Sequence variants of a nanobody modelled against a Streptomyces acyltransferase

The starting design is a 115-residue nanobody (VHH) that sits against a largely helical surface of a Streptomyces acyltransferase, using its three CDR loops and part of its framework. All structures and binding effects described here are predicted by computation, and none has been measured experimentally.

Target sequence: MPSTEAPLRLTVAALMHLTGERQADLAAGLGLNQTQISRKQAGTTAWSLSDVDRLSAHYGIPVGDLLVGVKGAPGVVSCCPRRRFFLERDHER

Starting nanobody sequence: QLQLVESGGGLVQAGGSMRLSCAASRNITTYLVGWHRQAPGKQRELVAKILGSFTTYADSVKGRFTISRDNTKNTVYLQMNSLKVEDTAVYYCAALSVFYDEYYWGQGTQVTVSS

Backbone model:
Amino acid sequence: MPSTEAPLRLTVAALMHLTGERQADLAAGLGLNQTQISRKQAGTTAWSLSDVDRLSAHYGIPVGDLLVGVKGAPGVVSCCPRRRFFLERDHER
Amino acid sequence: QLQLVESGGGLVQAGGSMRLSCAASRNITTYLVGWHRQAPGKQRELVAKILGSFTTYADSVKGRFTISRDNTKNTVYLQMNSLKVEDTAVYYCAALSVFYDEYYWGQGTQVTVSS
């Protein structure tokens, strides 16, 4: 199996989408800069173990859940109009 | 299985205030929790949502409504100030599991704002 980094990158992307955070917002919350976040999400720089601890504190989510990932449920499909009910931040339509 | 029970609704005069509570049957720290409302003949709409300390509001309620949570009581609140007649609706609490795409609704509580 690939490392835990691919699930973590997907999880971070999903969390940012749900919270409405941009990369700069997340960087501020983690004590990093936007470039560091961009590289970690692109896969050119790894999310360190200390980064995962910071992510856990930032979102209030246990490390174990972060490492398993947002799509760790059976089946890889995370379709669902249900997520759309929570994604309308500013009535984008 | 997560159960959500809304309370705190009722009749209030325009300009008044009211606080809704959404009590969860277990820990909801990892859930995205939202308040939605549905006025008669209208589609249900998101009013506010909270994940951790991150909150988002519909434009129609910004500055008037505040969503908050108390994890020690597994409860999410919606403080509604400066209420308007158009805020009249059934208010529903909903919770979405961030990691398992599971989601739950409460049964709703009626809020009626009279002029």

Residues are numbered sequentially along each chain, without an antibody numbering scheme. Target F86 is surrounded by binder L32, H36, L46, K49, A94 and L96, while binder W105 rests on target F85. CDR2 covers target T19, E21, H58 and Y59, and CDR3 extends from target L15 and L18 to the region around I61 and V70. Each variant is made from, and compared with, the current lead, initially the starting design.

Variant 1 is K49->R+Y103->K. In CDR2, K49 lies against target F86 and hydrogen-bonds to the backbone of L18 and F86; in CDR3, Y103 rests on target R82. The predicted effect is negative, and no reliable bound arrangement emerges. Arginine may fit the lysine's site poorly, or K103 may repel target R82, but the two effects cannot be separated.

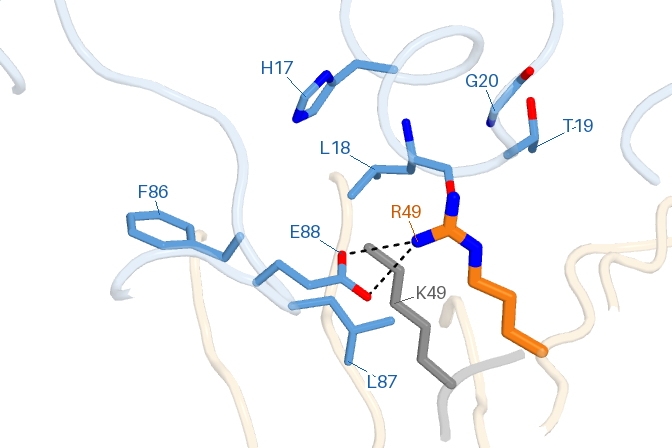
K49->R near target L18, T19 and F86, with the old side chain gray, the new one orange and target residues blue. Here and below, any dashes link polar atoms that lie close in one sampled model; the text goes by what most predictions agree on, which may be fewer bonds.

Variant 2, F54->N+T56->W, alters CDR2, where F54 covers target T19, E21, H58 and Y59 and T56 only grazes target T19. The pair is predicted to be neutral and is not kept. N54 still touches target T19 and E21 and hydrogen-bonds to H58, while W56 packs and hydrogen-bonds with target E88. These additions may offset the lost aromatic packing.

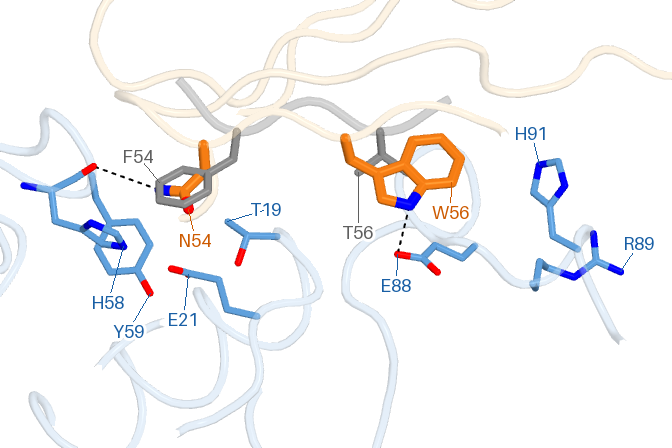
F54->N+T56->W with target T19, E21, H58, Y59 and E88.

Variant 3, Y57->E, replaces a CDR2 residue that has no persistent contact with the target. The calculation shows essentially no change, and the current lead stays. The glutamate also makes no lasting contact, which probably explains why its charge is tolerated.

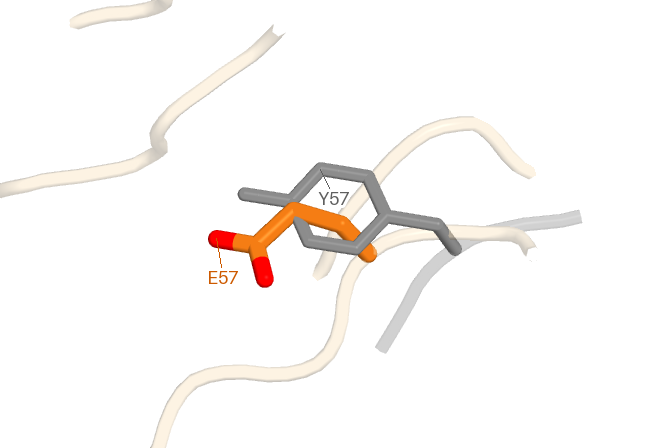
Y57->E, with no target residue close enough to be drawn.

Variant 4 is V33->I+F54->S. V33 in CDR1 brushes target F86, and F54 spans target T19, E21, H58 and Y59. This variant is predicted to bind more tightly and becomes the current lead. I33 remains marginal, while S54 touches target T19 and E21 and hydrogen-bonds to the latter. Binder K49 now reaches target T19, binder L51 meets target Y59, and binder G52 forms a main-chain hydrogen bond with that tyrosine, although binder F99 leaves target T11. Removing the ring may let CDR2 settle closer, but neither mutation is tested alone.

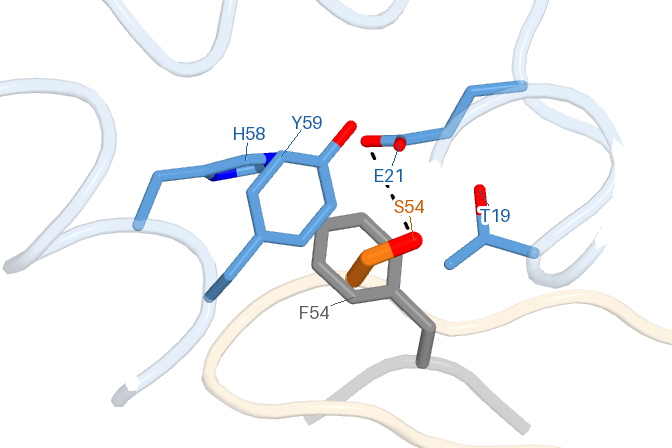
F54->S beside target T19, E21, H58 and Y59.

Variant 5, L51->A, shortens the CDR2 leucine that lies on target T19 and Y59. It is strongly disfavored by the calculation and is set aside. The nanobody can no longer be placed with confidence, suggesting that a methyl group cannot supply the nonpolar packing that seats this loop.

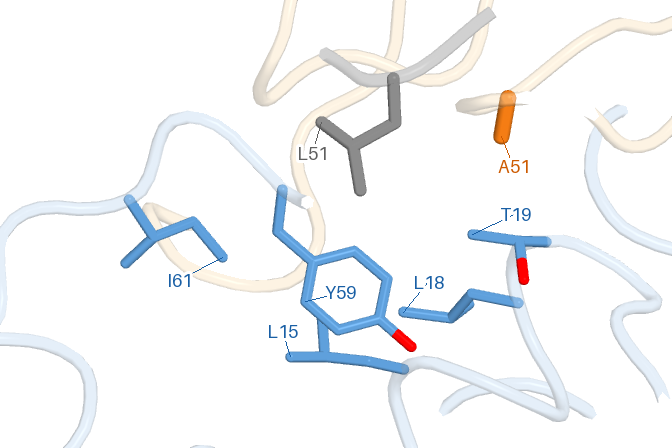
L51->A among target L15, L18, T19, Y59 and I61.

Variant 6, Y103->I, replaces a tyrosine that both packs and hydrogen-bonds with target R82 in the current lead. The predicted effect is positive, and the mutation is carried forward. I103 touches target F85 as well as R82. Binder L96 also gains contact with target R82, binder V98 reaches target V70, and binder D101 hydrogen-bonds to the backbone of target R82. A compact aliphatic side chain probably lets CDR3 fit this helix more closely.

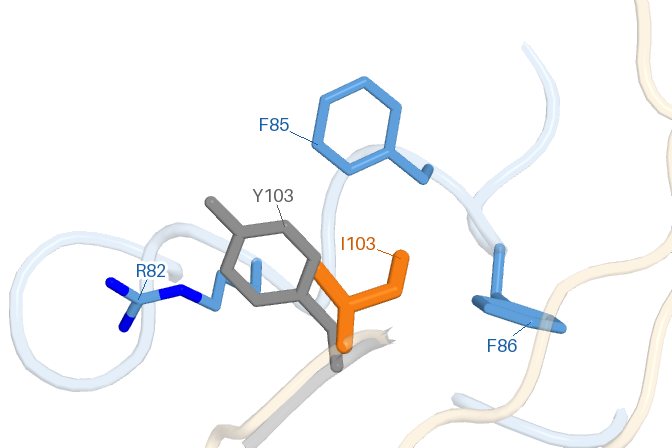
Y103->I next to target R82, F85 and F86.

Variant 7 is L51->F+F99->T. L51 contacts target T19 and Y59, and F99 in CDR3 covers target I61, D65, G69 and V70. The combination is predicted to be strongly deleterious and yields no dependable model of the complex. A rigid ring may crowd the leucine's site while threonine covers too little surface, though either could dominate.

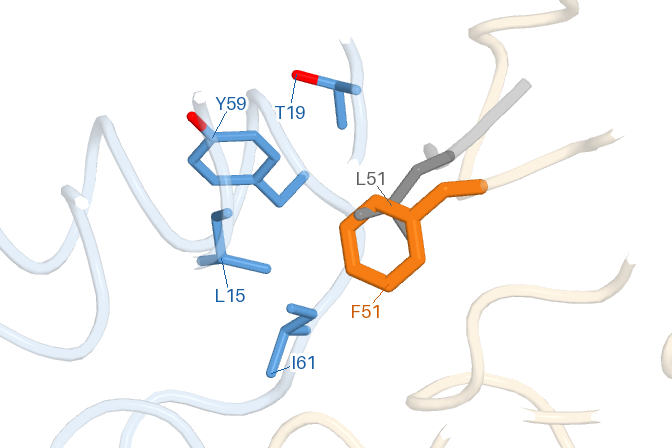
L51->F with target L15, T19, Y59 and I61.

In variant 8, G52->W+A94->K, the CDR2 glycine being replaced shares a backbone hydrogen bond with target Y59, and the CDR3 alanine abuts target F86. Binding is predicted to be much weaker, with no well-defined placement of the nanobody. Both sites plausibly lack room for large side chains, and lysine would also bring a charge into the largely nonpolar surroundings of target F86.

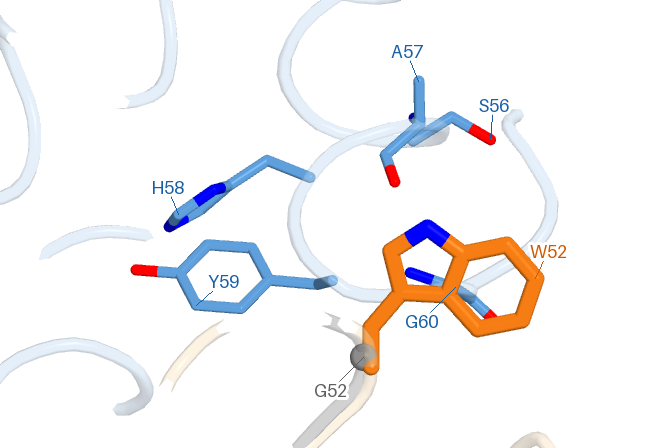
G52->W, laid onto the earlier design's pose, near target A57, H58, Y59 and G60.

Variant 9, F99->L, exchanges the ring lying over target I61, D65, G69 and V70 for a smaller hydrophobic group. The predicted effect is neutral, so phenylalanine stays. L99 retains only target D65, and binder V98 loses target V70. The contacts do not explain why this reduced packing costs so little.

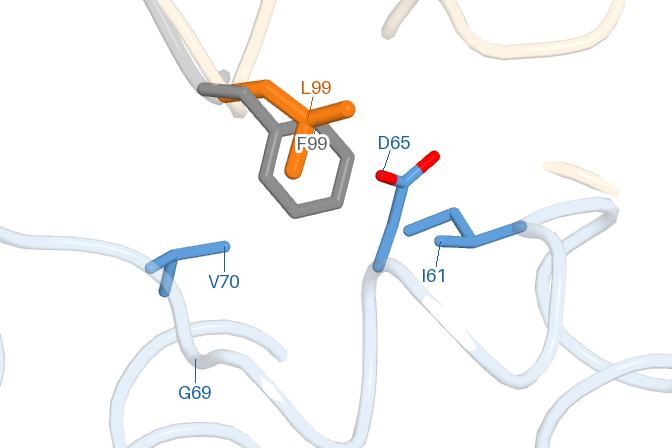
F99->L beside target I61, D65, G69 and V70.

Variant 10 is S53->R+T56->N, both in CDR2. In the current lead, S53 hydrogen-bonds to the backbone and side chain of target H58, and T56 to the backbone of target T19. The pair is favored by the calculation and becomes the current lead. R53 keeps the main-chain bond to target H58, lies along A57 and H58, and bonds to the A57 backbone. N56 only skims target T19 and G20. Arginine's reach toward a carbonyl at the helix end is a plausible source of the gain, although its contribution is not isolated.

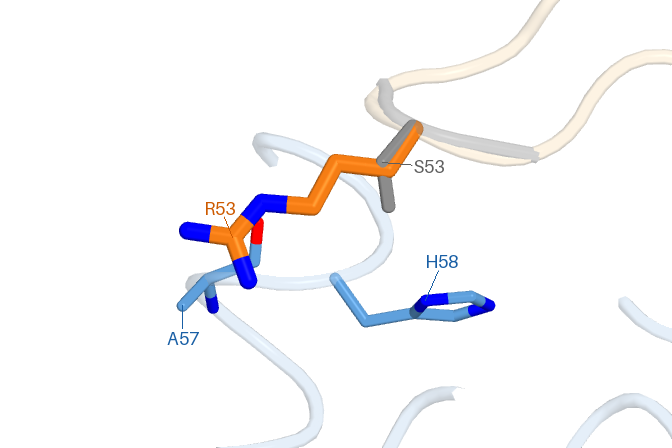
S53->R alongside target A57 and H58.

Variant 11, S54->I+F99->I, changes the serine on target T19 and E21 and the phenylalanine on target I61, D65, G69 and V70. Predicted binding is about the same, and neither mutation is retained. I54 adds target H58 and Y59, while I99 keeps target D65 and G69 and bonds through its backbone to R83. Binder Y100 engages target D65, but binder R53 loses part of its hold on target A57 and H58. Gains and losses appear to cancel.

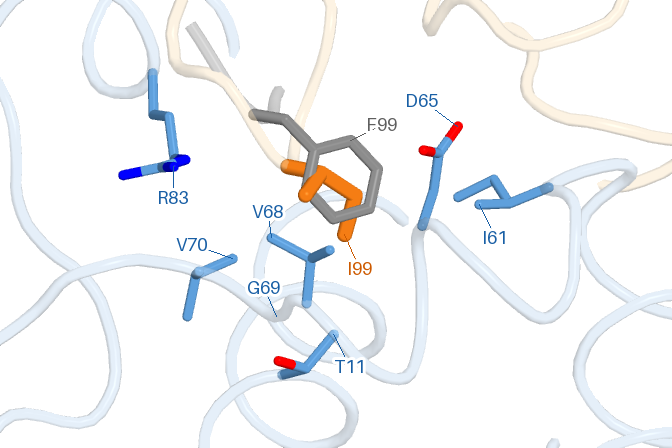
F99->I near target I61, D65, G69, V70 and R83.

Variant 12 is R53->G+D101->E. R53 lies along target A57 and H58; D101 in CDR3 touches target C80 and holds R82 through hydrogen bonds and a salt bridge. The predicted effect is strongly negative. G53 preserves only the main-chain bond to target H58. E101 still touches target C80 and R82 but loses the polar links, and binder K49 stops packing against target F86. Glycine may loosen CDR2, while glutamate's extra methylene may misplace an otherwise suitable charge.

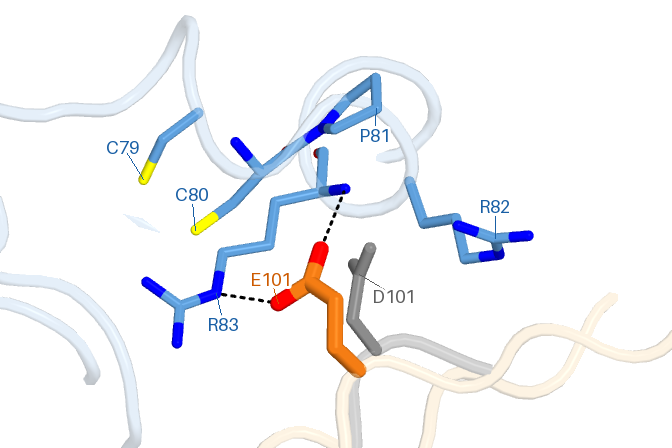
D101->E with target C79, C80, P81, R82 and R83.

Variant 13, T30->I+F99->R, alters a CDR1 threonine at the fringe of target G60 and P62, together with the ring covering target I61, D65, G69 and V70. It is predicted to bind far more weakly. I30 makes only glancing contact with target I61 and D65, and R99 touches only target V68. Arginine appears ill suited to this mostly nonpolar patch despite the nearby aspartate, though I30 may share responsibility.

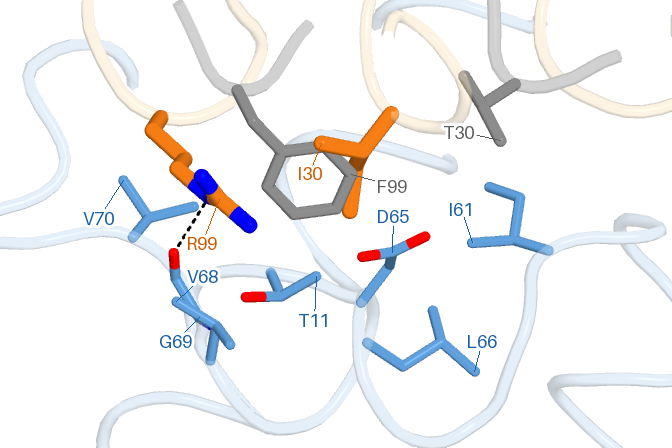
T30->I+F99->R among target I61, D65, V68, G69 and V70.

Variant 14 is R53->G+F99->L, replacing the arginine on target A57 and H58 and the phenylalanine on target I61, D65, G69 and V70. The calculation disfavors it. G53 again keeps only its main-chain bond, while L99 touches target D65 and V70 and forms a backbone hydrogen bond with K71. Since F99->L alone is neutral in an earlier background, the missing arginine side chain is the likelier cause.

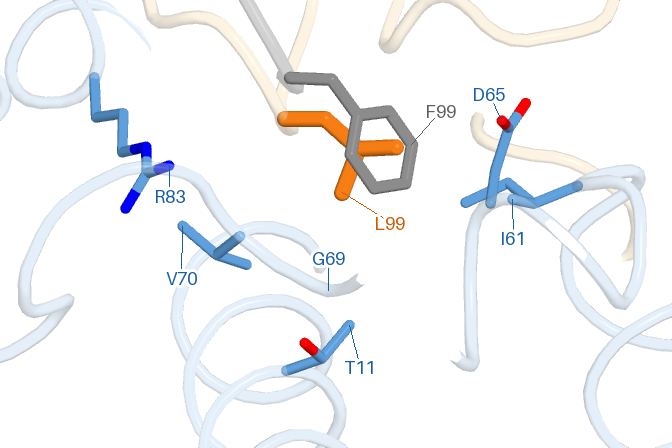
F99->L near target T11, I61, D65, G69, V70 and R83.

Variant 15, L96->D, replaces the CDR3 leucine resting against target R82, R83 and F86. The mutation is predicted to be deleterious. D96 forms a salt bridge with target R83 and still touches F86, but no longer packs against R82. Binder V98 and D101 also lose target V70 and C80, respectively. The ion pair probably fails to repay the lost hydrophobic packing and the cost of stripping water from a carboxylate.

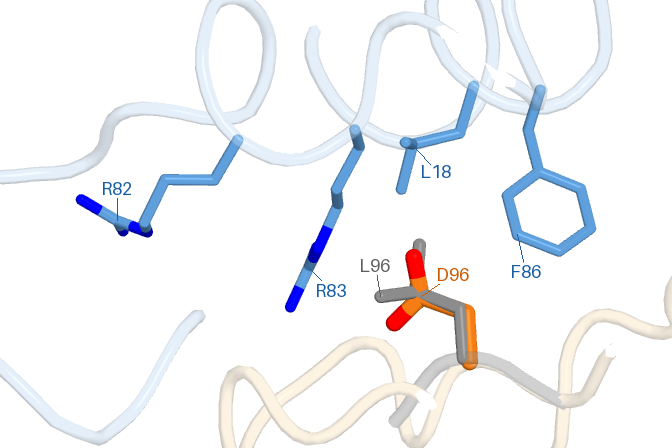
L96->D beside target L18, R82, R83 and F86.

Variant 16, I33->V+E102->D, shortens residues in CDR1 and CDR3 that lightly touch target F86 and R82, respectively. It is predicted to be neutral and is not adopted. Both contacts stay marginal. This tolerance of valine suggests that F54->S matters more than V33->I in variant 4.

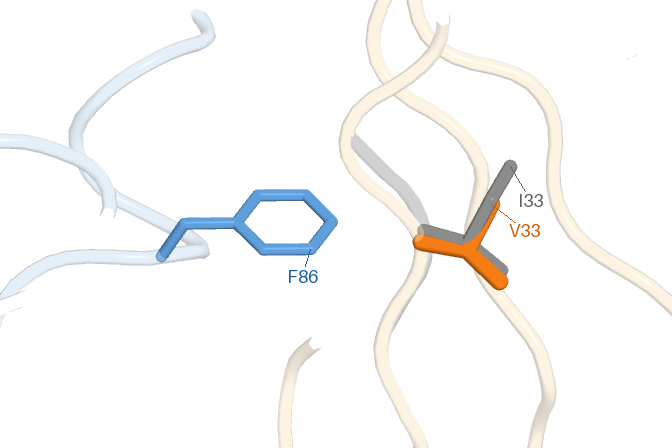
I33->V next to target F86.

Variant 17 is S54->T+N56->L. S54 rests on target T19 and E21, and N56 grazes target T19 and G20. The calculation shows no clear preference, so the current lead stands. T54 extends to target H58 and Y59, whereas L56 scarcely reaches target T19. As in variant 11, extra packing at position 54 brings no evident net gain, perhaps because the loop is already seated.

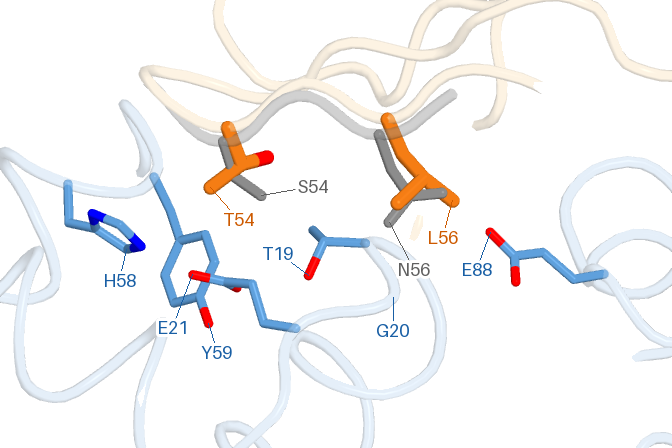
S54->T+N56->L with target T19, G20, E21, H58 and Y59.

The best design of the series is variant 10, which carries V33->I+S53->R+F54->S+T56->N+Y103->I. The calculation favors it by a wide margin over the starting design, and its interface is modelled with confidence.

Final nanobody sequence: QLQLVESGGGLVQAGGSMRLSCAASRNITTYLIGWHRQAPGKQRELVAKILGRSTNYADSVKGRFTISRDNTKNTVYLQMNSLKVEDTAVYYCAALSVFYDEIYWGQGTQVTVSS

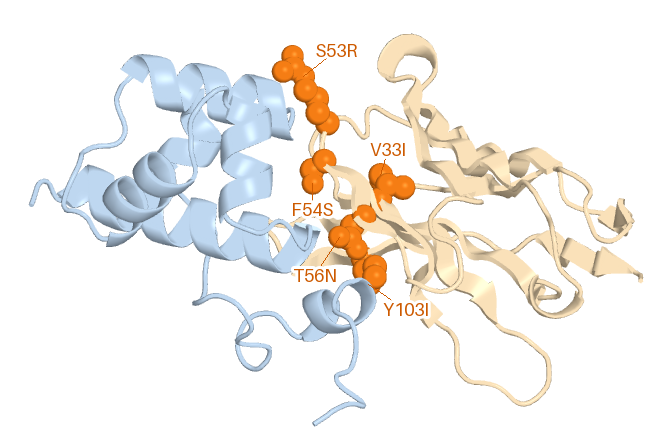
The whole final complex, with the target pale blue, the binder pale orange and side chains that differ from the start as orange spheres.

The predictions favor a binder that encloses target F85 and F86 in a mostly nonpolar surface, supplied here by L32, L46, A94, L96, I103 and W105, with binder K49 bonding to the adjacent target backbone. In CDR2 they favor leucine at 51 against target T19 and Y59, glycine at 52 for a close backbone approach, and arginine at 53 along target A57 and H58. Serine suits binder position 54, with threonine and isoleucine tolerated in the combinations tried. In CDR3 they favor isoleucine over tyrosine at 103, a hydrophobic residue at 99, and aspartate at 101 to pair with target R82. Binder positions 33, 56, 57 and 102 appear permissive.

The clearest changes to avoid in the binder, each predicted to be deleterious alone, are trimming L51 to alanine and replacing L96 with aspartate. Paired mutations argue less directly against bulk at 52 and 94, a ring at 51, glycine at 53, threonine or arginine at 99, glutamate at 101, and arginine at 49 combined with lysine at 103.